# Designing a minibinder for a hemerythrin-like protein

The target is a hemerythrin-like domain-containing protein from Nitrospirota.

Target sequence: MARAAGFVSTVFEMLKEDHDKVKKLFEDFESAEGRERGEIAKTAIQELEIHADLEERLIYPAIRAEVDAADMMNEAIEEHHLVHVLIAELKKLKPGDEKFQAKFSVLSELVKHHIEEEEGEMFPKAEECDIDWESLEASVMKRKETLLAKASGRKTGTRPSRKTIR

Starting binder: MDEEEEEDFKERFKIYFRLIREAVKRMDNNDDPESIKRVAEYLKKLRNATDPEEIKEVVDEVDS

Predicted structure:
């Protein structure tokens, strides 16, 4: 099926844009030093958490319901589990810790492999299926907006406390 | 993608997935930074490998 303008193109384009953003952050981490590395890693982890949430709650269930590829989906879910484990471990470490830098490198290679599997196999197979793309896009956009708002509020957390606005 | 290319892709994915899980398990058992860094280097080699011999070399090294 061609990737025409519309719902299929929009959903996978958003996911691929997330993938590109994370891959850029991985490159930036390798080029950066000191405190900047910690900030880049924090941003990458937040991007991964939002992205994984969208896939786990919305994308993967929609694909699994229509695609006869249980092994592929189980493997993707297991990779997500490993990503969450590594993120939890990274959150326990200071960014300057040698273990942090080593574990972040493992995370980056795992995520790059996972992205290649999604874009090379999962997404093409899903495009061949009769998925309700309009409904899926609406749900994904709504949840992404919510998750991004929570992440921005966490980063800028003090705006609602200013009583003089509004 | 034809059936042979799809089957080759799946076989490479299975080997990679097995090795990444084993590498992560080794990392959990040995929290030494150099051992963890070596895991990342193996994963990078597997991702960049372009032929079966390169993949086999990495697998043999990890299994030893």
């Amino acid at each position: 099926m061609a990737r025409a303008a519309g719902f299929v193109s929009t959903v996978f384009e958003m996911l691929k844009e997330d993938h590109d953003k994370v891959k850029k952050l991985f490159e930036d981490f390798e080029s950066a030093e000191g405190r900047e590395r910690g900030e880049i890693a924090k941003t990458a982890i937040q991007e991964l958490e939002i992205h994984a949430d969208l896939e786990e709650r919305l994308i993967y269930p929609a694909i699994r319901a229509e695609v006869d590829a249980a092994d592929m989906m189980n493997e993707a879910i297991e990779e997500h589990h490993l990503v969450h484990v590594l993120i939890a471990e990274l959150k326990k470490l200071k960014p300057g810790d040698e273990k942090f830098q080593a574990k972040f490198s493992v995370l980056s290679e795992l995520v790059k492999h996972h992205i290649e599997e999604e874009e090379g196999e999962m997404f093409p197979k899903a495009e061949e299926c009769d998925i309700d793309w309009e409904s899926l896009e609406a749900s994904v956009m709504k949840r992404k907006e919510t998750l991004l708002a929570k992440a921005s509020g966490r980063k800028t957390g003090t705006r609602p406390s200013r009583k003089t606005i509004r | 993608m034809d059936e042979e290319e799809e089957e080759d892709f799946k076989e490479r994915f299975k080997i990679y997935f097995r090795l990444i899980r084993e590498a992560v398990k080794r990392m959990d058992n040995n929290d030494d930074p150099e051992s963890i860094k070596r895991v990342a280097e193996y994963l990078k080699k597997l991702r960049n490998a372009t032929d079966p011999e390169e993949i086999k070399e990495v697998v043999d090294e990890v299994d030893s």

Every structure and outcome here is computed, and none has been measured.

## Variant 1

F17E + A40I ranks lower than the starting design and has no reliable docked position. F17, on the binder's first helix, originally rests against target E78 and E79, where a glutamate would probably be repelled. A40, on the second helix, meets target S105 and V106, which may leave little room for isoleucine. Either substitution could be responsible.

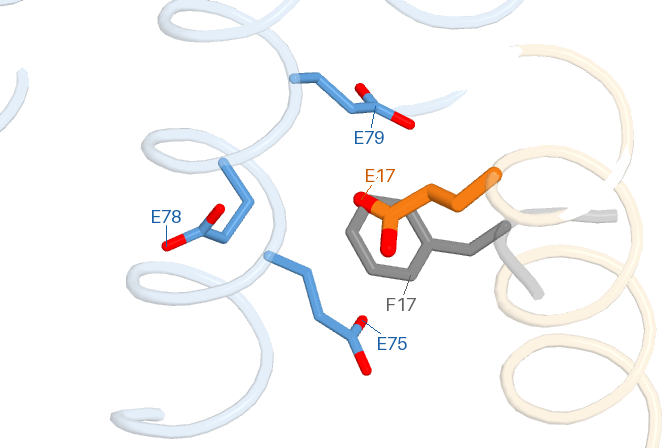
F17E near target E75, E78 and E79, with the old side chain in gray, the new one in orange and target residues in blue. Dashes in these pictures mark polar contacts in a single prediction; only those that persist from model to model count as bonds in the text.

## Variant 2

F9N + I36K + R47W is predicted to be severely damaging, leaving the binding mode uncertain. F9 only grazes the target, but the other two belong to the second helix's binding face. I36 lies against target A102 and K103, an awkward place for another positive charge. R47 forms salt bridges with target E109 and E116, which tryptophan cannot reproduce.

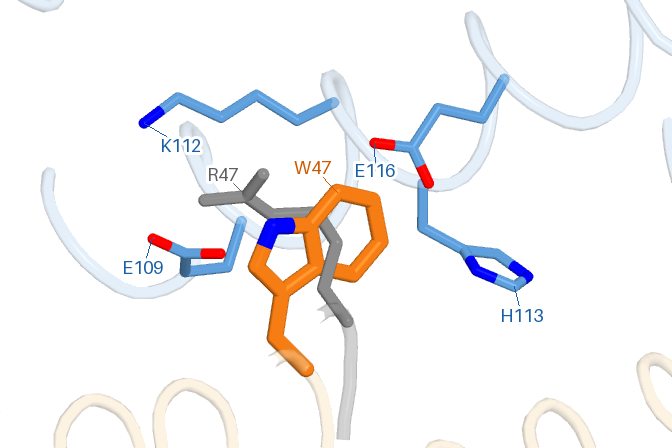
R47W laid onto the earlier design's pose, with target E109, K112, H113 and E116.

## Variant 3

D31W + R47Q ranks far lower than the starting design, with no dependable placement on the target. D31 sits in the loop between the binder's first two helices and brushes target K99. The pair puts a bulky ring in that loop and removes the charge behind R47's salt bridges.

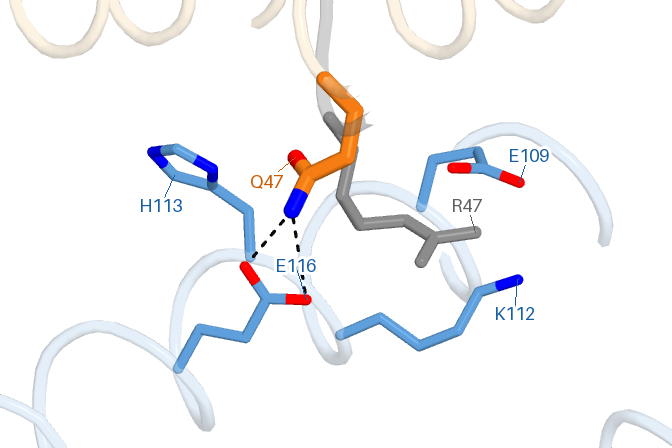
R47Q among target E109, K112, H113 and E116.

## Variant 4

R47Q alone is expected to give a weaker binder, again without a clear pose. Glutamine can form hydrogen bonds, but it is neutral and shorter than arginine, so it probably serves target E109 and E116 poorly. The drop is smaller than in variant 3, suggesting that D31W adds harm of its own there.

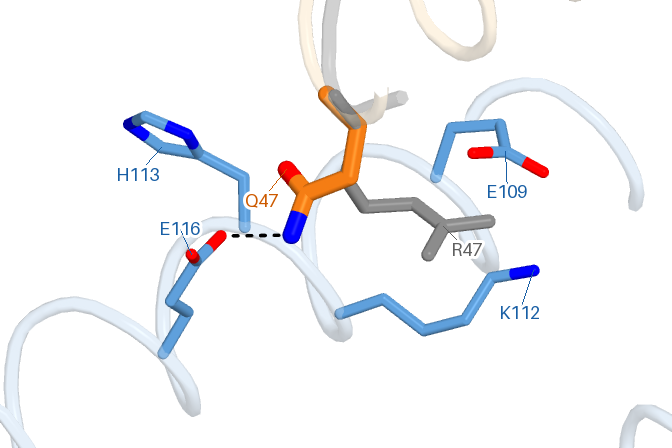
The lone R47Q substitution beside target E109, K112, H113 and E116.

## Variant 5

F9N + L43N is computed to be strongly unfavorable, and the docking becomes uncertain. F9 has only marginal contact with target E117 and E121, while L43, on the second helix, leans on target E109. Asparagine might be too short to preserve that contact, and it also favors helices less than leucine does. The two effects cannot be separated.

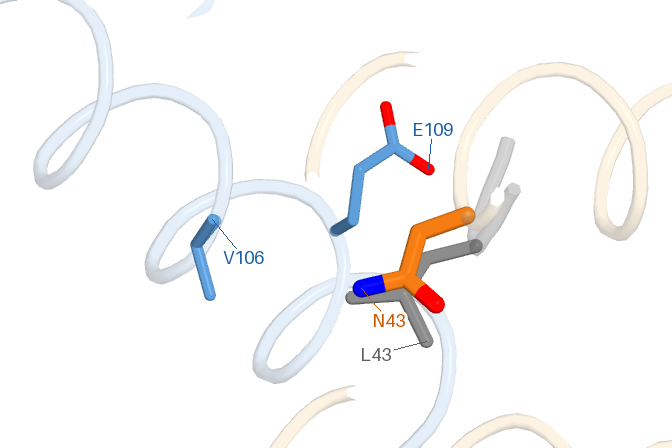
L43N next to target V106 and E109.

## Variant 6

F13A + R47Q ranks much lower than the starting design and yields no trustworthy pose. It fares worse than R47Q alone, so F13A appears to carry its own cost. In the starting pose, this first-helix ring lies against target E75, E79 and H113, and alanine would give up most of that surface.

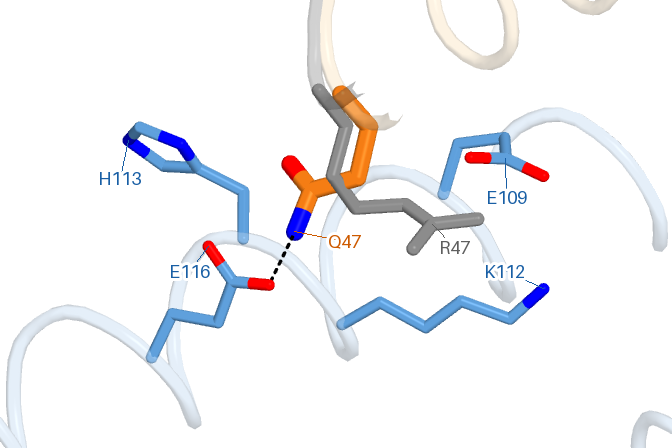
R47Q with neighboring target residues E109, K112, H113 and E116.

## Variant 7

R47V is expected to make a much weaker binder, one that cannot be placed with confidence. Short, branched valine offers target E109 and E116 neither charge nor hydrogen bonds. Together with R47Q, this suggests that arginine's reach and charge are worth having, despite the positive target K112 nearby.

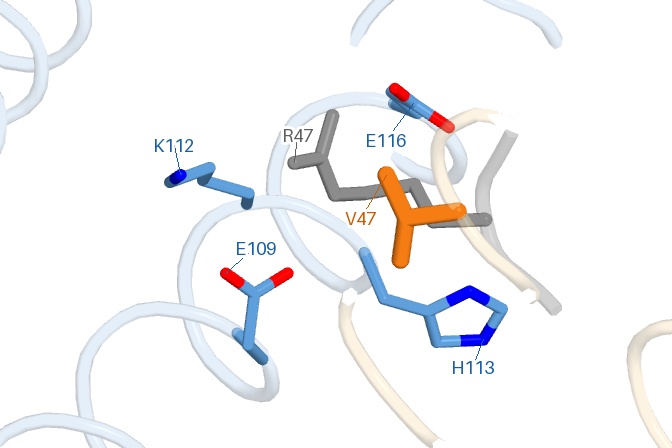
R47V facing target E109, K112, H113 and E116.

## Variant 8

F9M + F17H + M27I is predicted to be tolerated, ranking about level with the starting design. M9 remains peripheral. H17 keeps a flat ring against target E78 but loses E79. In the loop, I27 holds on to target L86 and K103 and trades V106 for E89, while binder N30 gains contact with target K99. These exchanges may roughly cancel, and none is carried forward.

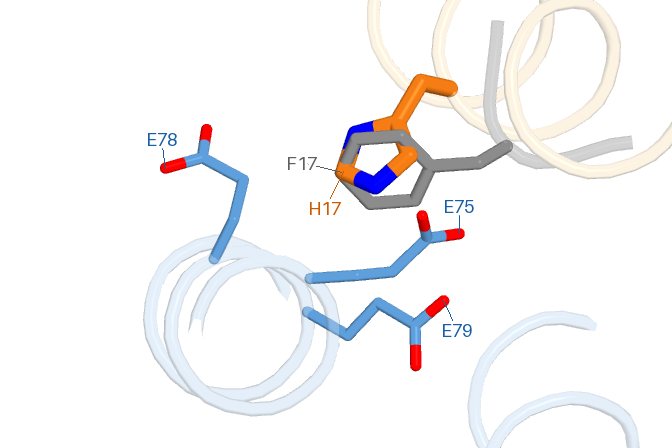
F17H alongside target E75, E78 and E79.

## Variant 9

With F17K + A40L + K44E, the design ranks far lower and has no convincing pose. K17 removes the ring beside target E78 and E79, and L40 adds bulk against target S105 and V106. On the second helix, K44 originally touches target E109, so reversing its charge would bring two acids together. Any of the three could contribute.

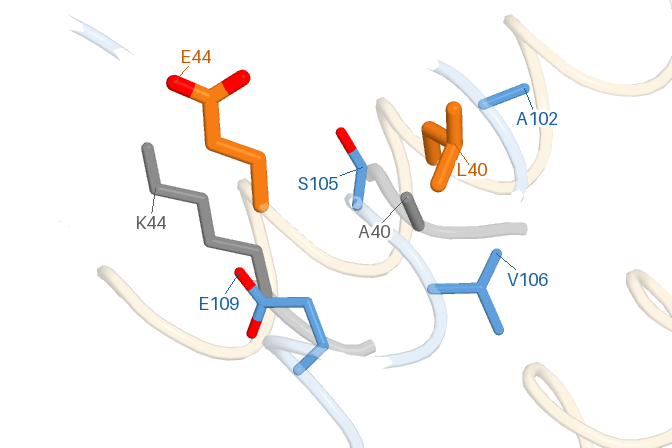
A40L and K44E opposite target A102, S105, V106 and E109.

## Variant 10

D31S is predicted to be advantageous and becomes the best design so far. Serine, like aspartate, only skims target K99, but the whole binder shifts. On its first helix, R18 gains a salt bridge with target E75, R21 gains one with target E79, and V24 meets target V106. Binder Y16 leaves target H113, and F17 now rests on target L110 and H113.

The benefit seems indirect: a small, neutral loop residue may let the helices settle differently.

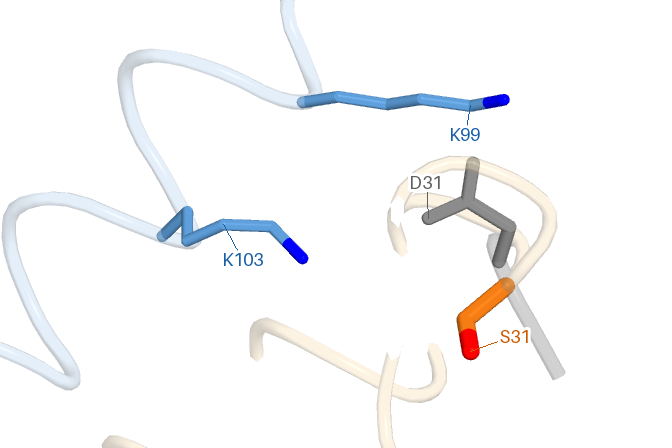
D31S in the binder's loop, near target K99 and K103.

## Variant 11

F17I + R47K, added to the D31S design, is computed to be highly unfavorable, with no reliable pose. Isoleucine stays hydrophobic but lacks the flat ring that lies on target L110 and H113. Lysine stays positive but lacks arginine's broad guanidinium group for engaging target E109 and E116. At least one of these conservative-looking swaps appears to be a poor fit.

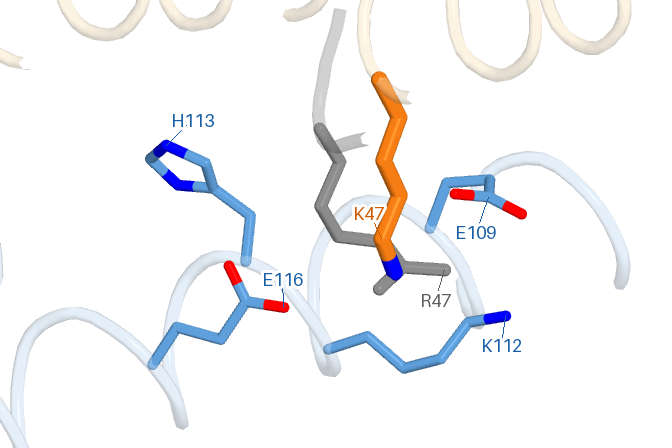
R47K close to target E109, K112, H113 and E116.

## Variant 12

F13K + K37N ranks higher, and both substitutions join D31S in the best design so far. F13, which by now touches just target H113, becomes a lysine with no lasting target contact. Its neighbor K14 gains a salt bridge with target E121. On the second helix, N37 settles against target A102, which K37 only grazed.

Either gain may explain the result. The ring at position 13 is evidently dispensable here, though removing it seemed costly before the pose shifted.

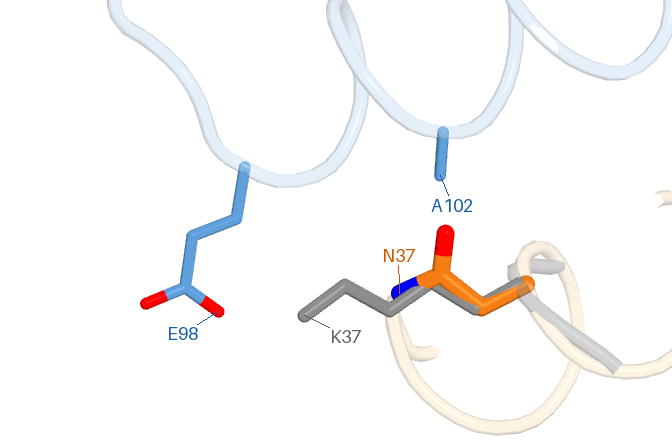
K37N beside target E98 and A102.

## Variant 13

F17R + V24I + A40F is expected to be a far weaker binder than the best design so far. R17 forms a salt bridge with target E79 but abandons L110 and H113. I24 keeps target L82 and L86 while losing V106. F40 reaches target E109 as well as S105 and V106, and binder N37 loses target A102.

The new contacts apparently fail to make up for the lost ones, perhaps because larger side chains hold the helices apart.

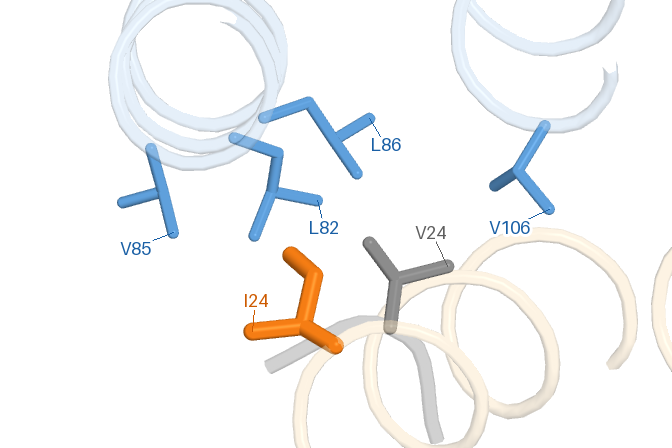
V24I at the patch formed by target L82, V85, L86 and V106.

## Variant 14

K25F + S31L + L43H is predicted to be very damaging, and no clear binding mode emerges. K25F removes a salt bridge between the binder's first helix and target E78. S31L puts a larger hydrophobic residue in the loop, and L43H places a rigid ring beside target E109. Each is a plausible cause.

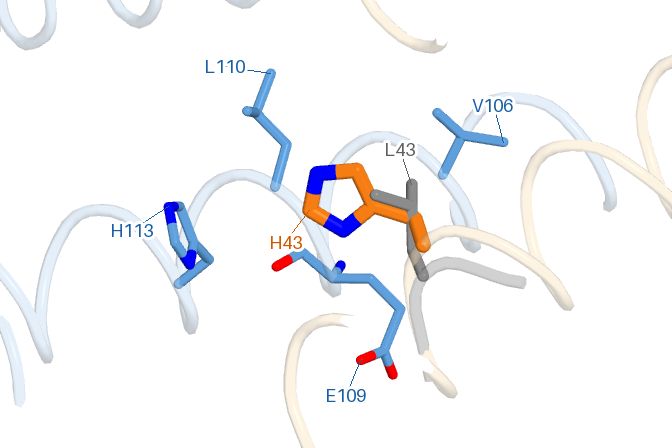
L43H near target V106, E109, L110 and H113.

## Variant 15

N30H is computed to be neutral, so the best design so far stays as it is. Asparagine and histidine both make only glancing contact with target K99, which suggests that this loop position contributes little to the interface.

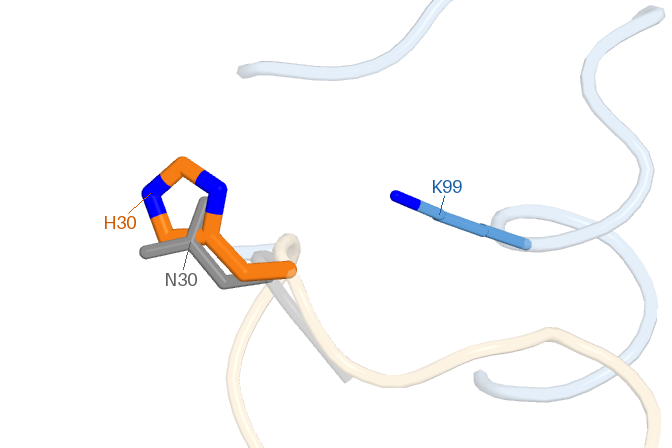
N30H next to target K99.

## Variant 16

K14E + D28L + P33L ranks lower than the best design so far. Position 14 loses its salt bridge with target E121. The new glutamate hydrogen-bonds to target H113 but sits near the like charges of E75, E79 and E117, a likely penalty.

In the loop, L28 gains contact with target V85, L86 and E89, and a backbone hydrogen bond to target K99 passes from binder N29 to S31. At the start of the second helix, L33 keeps target E98 but loses K99, and binder N37 loses target A102. Any benefit from L28 is outweighed.

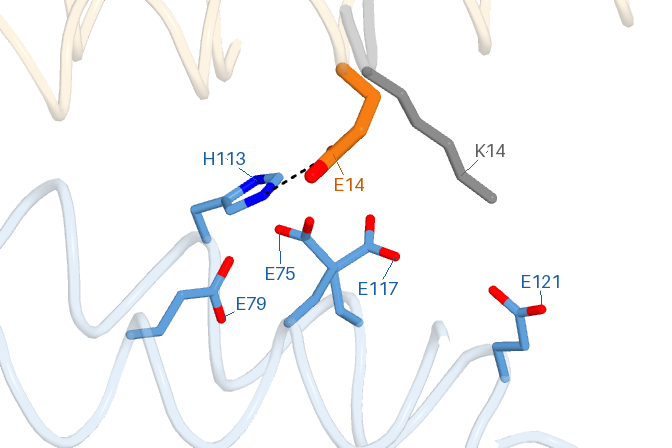
K14E amid target E75, E79, H113, E117 and E121.

## Variant 17

Y16L + L43Q + K44R is expected to be a stronger binder, and all three are carried forward. Neither tyrosine nor leucine holds a steady target contact at position 16. Q43 keeps leucine's contact with target E109, adds V106 and hydrogen-bonds to the V106 backbone. R44 forms a salt bridge with target E109, which K44 merely touched.

These polar contacts plausibly explain the gain, though no substitution is tested alone. Glutamine may have a reach and flexibility that asparagine and histidine lack at position 43.

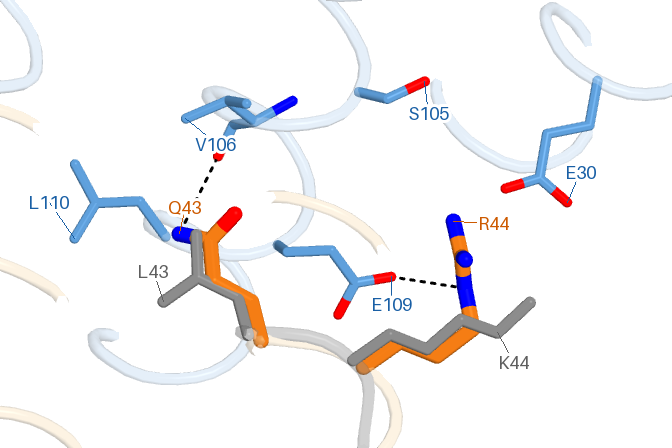
L43Q and K44R with target E30, S105, V106, E109 and L110.

## Variant 18

R21A + Y42R is computed to be unfavorable and is not kept. R21 forms a salt bridge with target E79 and lies against target L82. Alanine loses the bridge and hardly reaches L82, which binder V24 also stops touching. Position 42 has no persistent target contact before or after, making R21A the likelier cause.

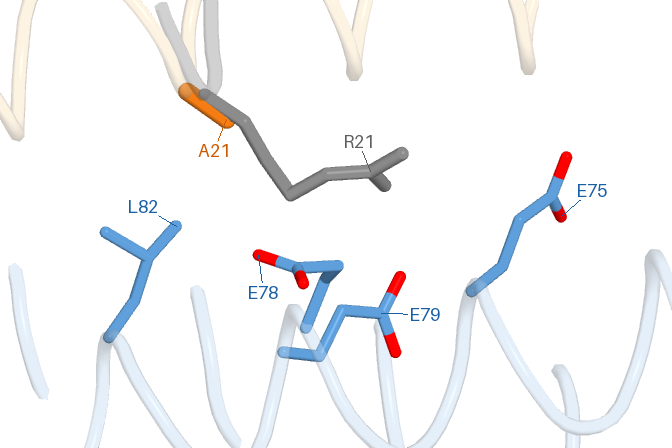
R21A across from target E75, E78, E79 and L82.

## The final design

The best design overall is variant 17, which carries F13K + Y16L + D31S + K37N + L43Q + K44R. It ranks far higher than the starting design, and its interface is predicted with confidence.

Final binder: MDEEEEEDFKERKKILFRLIREAVKRMDNNSDPESINRVAEYQRKLRNATDPEEIKEVVDEVDS

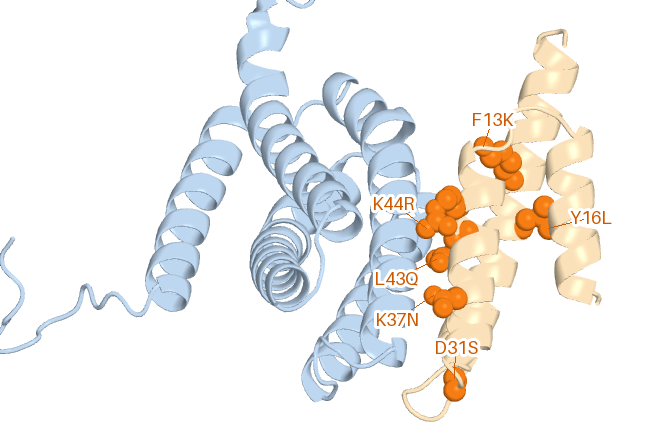
The final complex, with the target in pale blue, the binder in pale orange and side chains that differ from the start as orange spheres.

## What this target wants from a binder

The predictions favor positive side chains facing the target's glutamates. On the binder's first helix, K14, R18, R21 and K25 pair with target E121, E75, E79 and E78, respectively. On the second, R44 pairs with target E109, and R47 with E109 and E116. The evidence is clearest for R47, where both single replacements rank lower.

Between these charges, the predictions favor compact side chains. Binder V24 fits against target L82, L86 and V106, while M27, V39 and A40 also meet V106. Binder P33, I36 and N37 cover the stretch from target E98 to K103. Position 17 seems to suit a flat ring, and glutamine at 43 supplies a hydrogen bond to the target's backbone. In the loop, N29 hydrogen-bonds to target E89 and K99, and small, neutral serine is favored at 31.

The predictions argue against acids at binder positions 14, 17 and 44, bulk at 31 and 40, and shortening R21 or R47. Apart from the R47 results, most of these warnings come from combined substitutions, so they are less certain.